# Mutating a nanobody against a Weissella cibaria Gfo/Idh/MocA family protein

The target was a Gfo/Idh/MocA family protein from Weissella cibaria.

Target sequence: MSLNWGIIGTGTIANEMAASLLAHQQPAMAVTARDQAKLTAFAEQYQIPKTYETVADLFADETIDAVYIATPHNTHFDFIKQALAHHKHVLAEKAITVSNEEYTIVRKLAQDAGLVLLEAMTPVHMPLFKRLRELINQGSLGQIKVINTTFGSHKPYDPKNRFLNLI

Starting nanobody, numbered sequentially along the chain: QVQLQESGGGLVQAGGSLRLSCTYSGQILRIYRLGWFRQAPGKERETVATILRLIDETQYADAVKGRFTISRDNAKDTVYLEMNSLKPEDTAVYYCASRIPQRGSPEFNNWGQGTQVTVSS

A model of the two together, with the target as the first chain:
Amino acid sequence: MSLNWGIIGTGTIANEMAASLLAHQQPAMAVTARDQAKLTAFAEQYQIPKTYETVADLFADETIDAVYIATPHNTHFDFIKQALAHHKHVLAEKAITVSNEEYTIVRKLAQDAGLVLLEAMTPVHMPLFKRLRELINQGSLGQIKVINTTFGSHKPYDPKNRFLNLI
Amino acid sequence: QVQLQESGGGLVQAGGSLRLSCTYSGQILRIYRLGWFRQAPGKERETVATILRLIDETQYADAVKGRFTISRDNAKDTVYLEMNSLKPEDTAVYYCASRIPQRGSPEFNNWGQGTQVTVSS
Repeated sequence: MSLNWGIIGTGTIANEMAASLLAHQQPAMAVTARDQAKLTAFAEQYQIPKTYETVADLFADETIDAVYIATPHNTHFDFIKQALAHHKHVLAEKAITVSNEEYTIVRKLAQDAGLVLLEAMTPVHMPLFKRLRELINQGSLGQIKVINTTFGSHKPYDPKNRFLNLI
Repeated sequence: QVQLQESGGGLVQAGGSLRLSCTYSGQILRIYRLGWFRQAPGKERETVATILRLIDETQYADAVKGRFTISRDNAKDTVYLEMNSLKPEDTAVYYCASRIPQRGSPEFNNWGQGTQVTVSS
């Protein structure tokens, strides 16, 4: 079963993720970014069928299952909170939040919503994307999951909600 | 399986106020959106207001904007409708409802029994 992804951001890291998704025959479903001037070209380049003027419009799209957040880290807390509140799984680039307080809040939101919240700790995006899909497919929904992507990480389905690579 | 119980309906004079409450239980972690709906005699059920369970993102029908406020208290698993400046046309059975998200299905899928609100002129 495929997931419908929304991408938030069109910077270098977002380009790498979008290119990887396309190369694996799994292009993202939607994209939005602050730089609206580049948005249409980004979507065409990576065969993304939908563009949105705002993150709120992307989050309101119920066909989107998960979001990849690749914007400056000071935006992460707000975007993660909104995504979780709209029942989206989240993959966010490091650093997931700017403070431990913000991290505690989004961790609880993900737990309460039964959603997966992952932090991308390395530049290897397809393993993280594939791992999120595996967690969803294995029925691990409804538990906070943290995946350490350093070497030696395997198939961690750690039901403990405290193993996060944040702060 | 979400269970919903409304309370707070009754008879009120035009220009008056009421507060409806709806307590929810069961699979509450799966609730994405909560809402209040109403149905007047001989009319179709209509949306009054909705709110996300986790954040204060709300929507209101045009007929109630500025007069009604939806809110929630997640510590009490309760959603409220504060109704002010009530008019006779607000007379209806008010229903609390929840939506558990399903891909491609925006419908509210769990409903309360309803509570009567009657606004006399």

Every structure and binding effect described here was computed, and none was measured in an experiment.

## Y32K and P101N

We began with two mutations in the nanobody. Y32, in CDR1, lay against the target's H86 and H87, while P101, in CDR3, touched H87.

Predicted affinity was essentially unchanged, so the starting design remained the parent. Both new side chains kept the histidine contacts, and K32 added a salt bridge to the target's E62. The nanobody's R33 lost its own bridge to E62, however, so one charge pair may simply have replaced another.

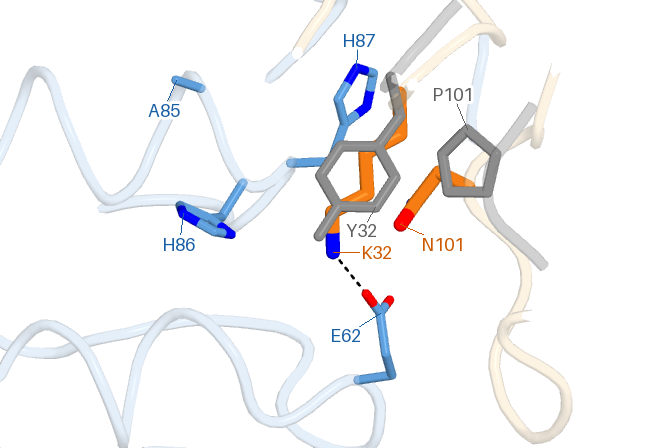
Y32K and P101N beside the target's E62, H86 and H87, with old side chains in gray, new ones in orange and target residues in blue. The close-ups each come from a single predicted structure, whose polar contacts are dashed; the text counts only contacts that most of the models share.

## R103T

R103, in CDR3, formed a salt bridge with D65 in a target loop. This variant put threonine there.

It ranked lower and was set aside. Its position on the target could not be modelled reliably. Threonine is short and uncharged, so losing the bridge was a plausible cause.

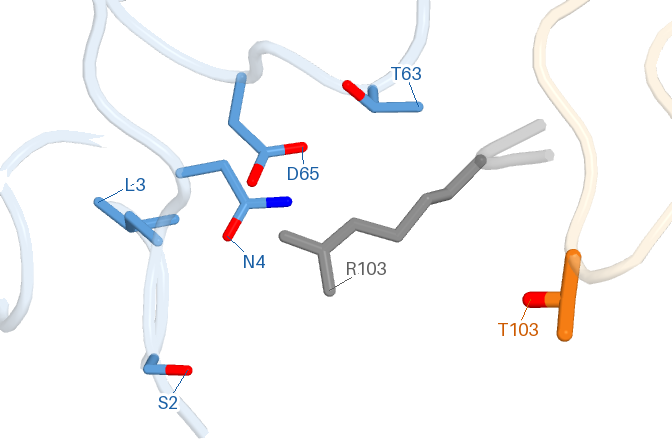
R103T laid onto the parent's pose, near the target's S2, T63 and D65.

## N109D

The nanobody's N109, also in CDR3, had no consistent contact with the target. Here it became aspartate.

The mutation was predicted to boost binding greatly, and this variant became the parent. D109 made no lasting contact either. Elsewhere, the nanobody's Y32 gained a hydrogen bond to the target's H86, and R33 lost its salt bridge to E62. An indirect effect on the loops was possible, but the contacts did not explain so large a gain.

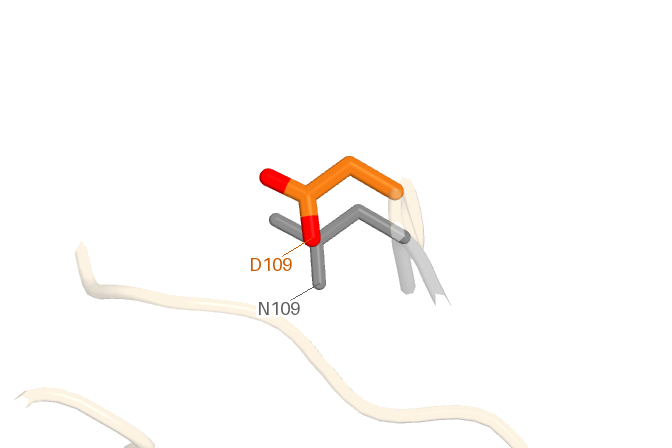
N109D, with no target residue close enough to be drawn.

## I55W

In CDR2, I55 rested on A85 in a target helix. What would the much larger tryptophan do there?

Predicted affinity decreased, and the parent was kept. W55 spread across the target's K81, Q82, A85 and H86, yet the hydrogen bond from the nanobody's Y32 to H86 disappeared. The ring may have disturbed its neighbors at a cost that outweighed the extra packing.

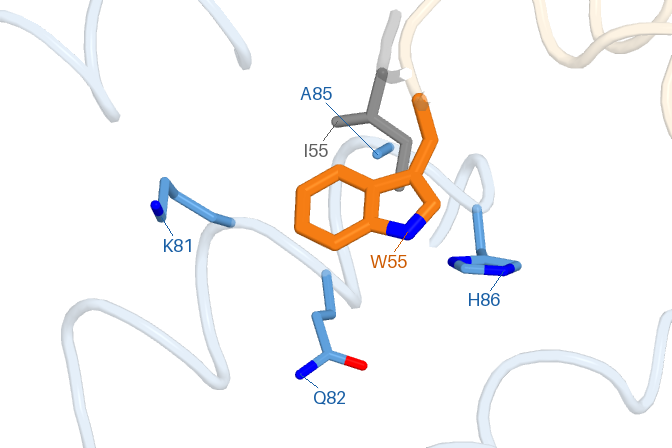
I55W with the target's K81, Q82, A85 and H86.

## L54W

Next door in CDR2, L54 sat among the target's helical residues A85, L109, D112 and A113. It too was changed to tryptophan.

The predicted effect was negative, and the mutation was dropped. W54 touched the same residues as leucine, while the nanobody's Y32 switched its hydrogen bond from the target's H86 to E62. Leucine probably filled this patch well enough already, leaving added bulk to shift the fit.

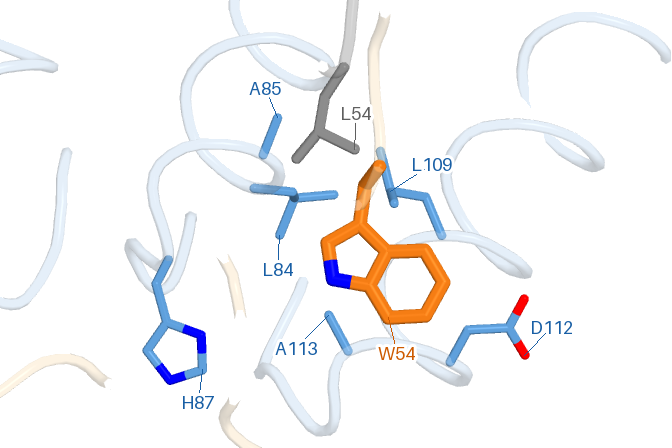
L54W among the target's A85, L109, D112 and A113.

## Q102E

Q102, in CDR3, used its backbone to hydrogen-bond with the target's E62. Glutamate offered nearly the same shape with a negative charge.

This variant ranked lower than the parent, which stayed in place. E102 only grazed E62, and the nanobody's Y32 came away from the target's H87. Repulsion between the two glutamates was a likely reason.

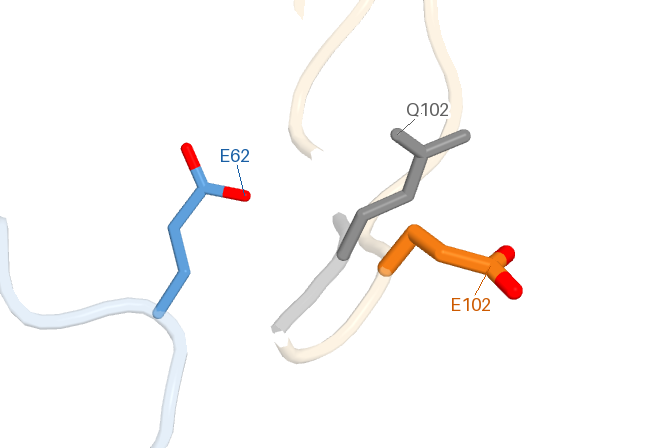
Q102E next to the target's E62.

## R103H

We returned to R103, which in this parent touched the target's T63 as well as pairing with D65. This time it became histidine.

The change was predicted to diminish binding and was not kept. H103 still touched T63 and found a hydrogen bond to the backbone of the target's E62, but the salt bridge was gone. Together with the threonine result, this suggested that reaching D65 took a long, positively charged side chain.

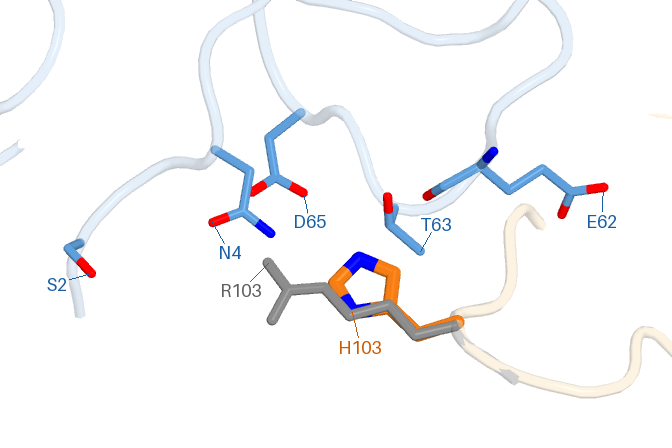
R103H near the target's E62, T63 and D65.

## E57D and Q102R

This variant shortened E57, a CDR2 residue hydrogen-bonded to the target's H86. It also put arginine in place of Q102, whose backbone bonded to the target's E62.

Predicted affinity fell, so neither mutation was carried forward. Both hydrogen bonds gave way to marginal contact. Aspartate, one carbon shorter than glutamate, may have struggled to reach H86, though the two mutations could not be judged separately.

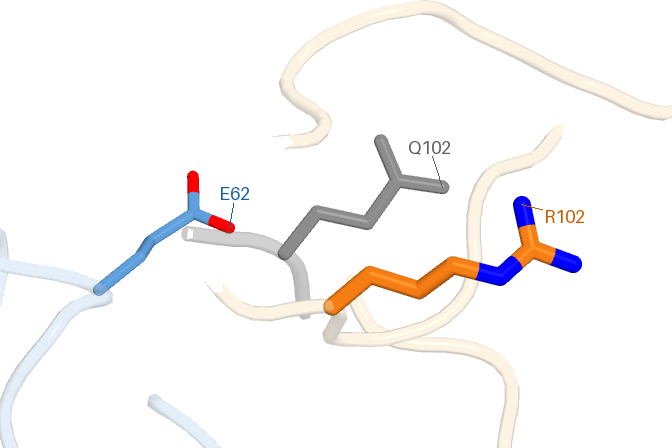
Q102R, from the variant that also carried E57D, beside the target's E62.

## R30N and I55T

R30, in CDR1, only brushed the target's H87, and I55, in CDR2, lay on A85. They became asparagine and threonine, respectively.

The pair ranked far lower, and the parent stood. No reliable binding arrangement emerged. Threonine may have been too small and polar for the alanine surface, but losing the arginine could also have mattered.

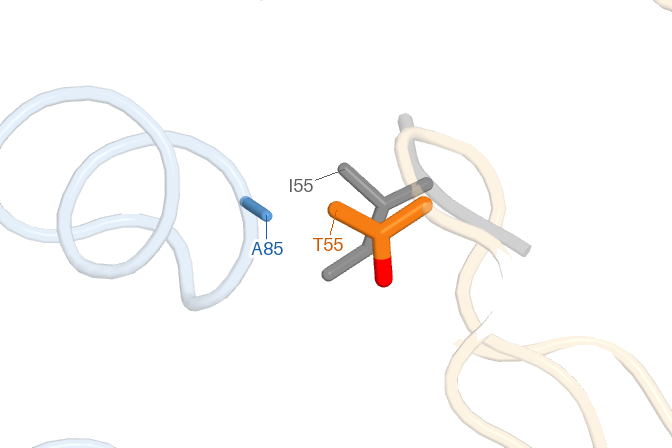
I55T, from the variant that also carried R30N, with the target's A85.

## I31D

The backbone of I31, in CDR1, made a hydrogen bond to the target's H87. Its hydrophobic side chain was exchanged for aspartate.

The predicted effect was strongly negative, and the variant was discarded. D31 had no stable contact with the target, and the nanobody's Y32 again traded H86 for E62 as its hydrogen-bond partner. Even a backbone bond depends on loop shape, which isoleucine may have helped to maintain.

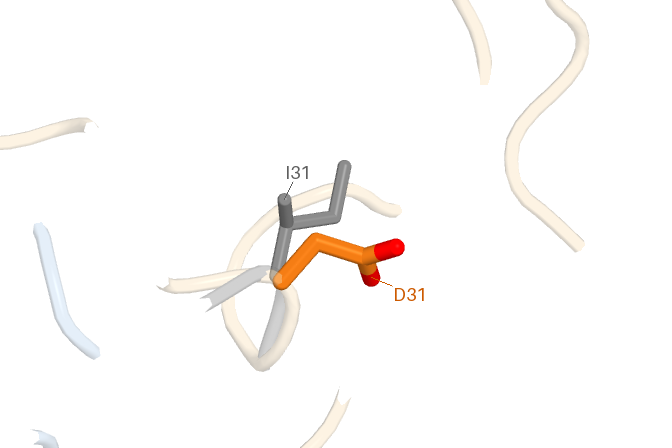
I31D, with no target residue near enough to be shown.

## P101R

P101, in CDR3, still rested on the target's H87. Here it became arginine.

Predicted affinity increased, making this variant the new parent. R101 formed a salt bridge with the target's D65, packed against E62 and H87, and hydrogen-bonded to the backbones of E62, I64 and H87. Arginine can donate several hydrogen bonds at once, which probably suited these loops and outweighed the like charge of the target's nearby K88. The shorter, neutral asparagine in the earlier double mutant had only touched H87.

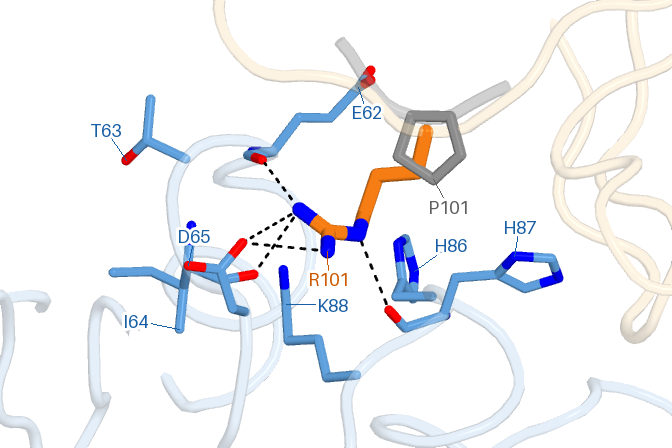
P101R among the target's E62, I64, D65, H87 and K88.

## L29M and Y32R

Both mutations fell in CDR1. L29 touched the target's D112, while Y32 lay against E62, H86 and H87 and hydrogen-bonded to H86.

Together they were predicted to diminish binding sharply, and the parent was retained. M29 moved to the target's A113, and the nanobody's R103 lost contact with T63. R32 preserved the tyrosine's contacts and even added a salt bridge to E62. These changes did not readily account for the drop, and neither mutation could be singled out.

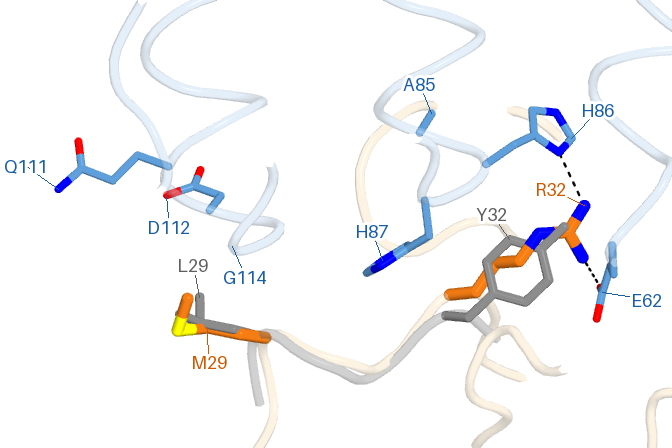
Y32R and L29M near the target's E62, H86, H87 and D112.

## L52D

L52, in CDR2, packed against the target's H86. This variant placed aspartate there.

Predicted affinity decreased steeply, so leucine stayed. D52 hydrogen-bonded to the target's H87, and the surrounding contacts rearranged. The nanobody's I31 lost its bond to H87, Y32 switched from H86 to E62, and L29 left D112. A charge in place of nonpolar packing had probably unsettled the site around the two histidines.

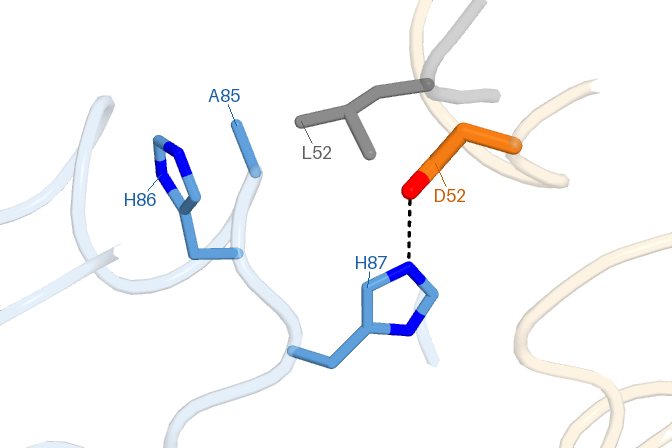
L52D beside the target's A85, H86 and H87.

## L29S and F108W

L29, the CDR1 residue touching the target's D112, became serine. At the same time F108, a CDR3 residue without a consistent target contact, became tryptophan.

This variant ranked higher and took over as the parent. S29 barely met the target, and W108 made no lasting contact. Elsewhere, the nanobody's L52 gained packing on A85 and the Q102 backbone bonded to E62, while L54 lost A113. The loops may have settled more favorably, but neither mutation could be credited alone.

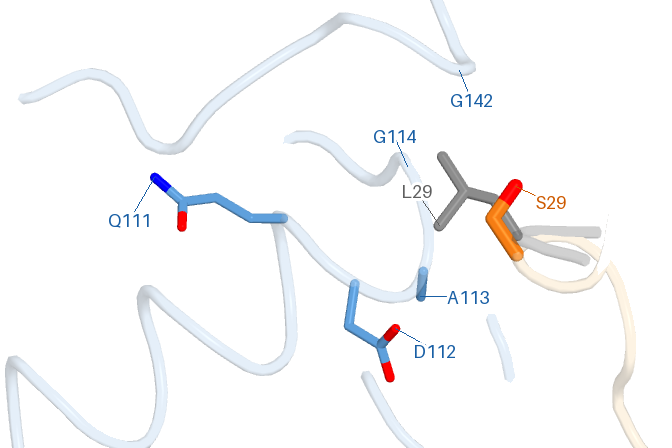
L29S, from the variant that also carried F108W, near the target's Q111, D112 and A113.

## Q102R

In this parent, Q102 in CDR3 had its backbone hydrogen bond to the target's E62. Arginine was now introduced on its own.

The predicted effect was about neutral, and the parent stayed. R102 kept the backbone bond and formed no salt bridge, so its charge apparently added little. This cast some suspicion on E57D in the earlier pair, although the parents differed.

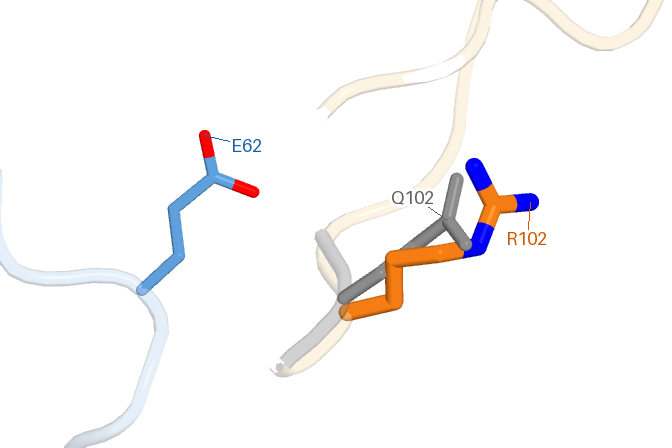
Q102R alongside the target's E62.

## The resulting nanobody

The best design carried L29S, P101R, F108W and N109D. It ranked far higher than the starting nanobody, and its interface was predicted with confidence.

Final sequence: QVQLQESGGGLVQAGGSLRLSCTYSGQISRIYRLGWFRQAPGKERETVATILRLIDETQYADAVKGRFTISRDNAKDTVYLEMNSLKPEDTAVYYCASRIRQRGSPEWDNWGQGTQVTVSS

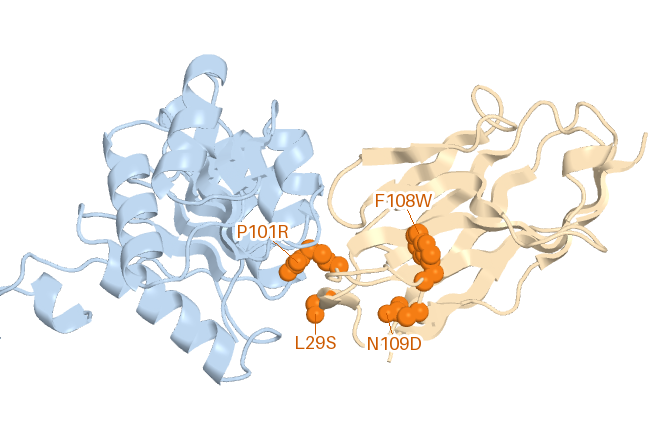
The whole final complex, with the target in pale blue, the nanobody in pale orange and side chains that differ from the start as orange spheres.

## What the predictions favored

At the target loop running from E62 to D65, the predictions favored long, positive side chains in CDR3. R99 paired with E62, while R101 and R103 both paired with D65. Shortening R103 or placing an acid at 102 lowered predicted affinity, but extra positive charge at 102 brought no gain.

Around the target's H86 and H87, the favored arrangement used the nanobody's I31 backbone, the Y32 ring and hydroxyl, and the full reach of E57. Every variant that lost the hydrogen bond from position 32 to H86 ranked lower, although keeping it was no guarantee.

On the helical patch at the target's A85 and L109, the predictions favored medium-sized aliphatic residues: L52, L54 and I55. The changes to avoid were tryptophan at 54 or 55 and aspartate at 31 or 52.

Finally, the predictions favored the nanobody's D109, and S29 together with W108, though these residues had little or no direct contact with the target.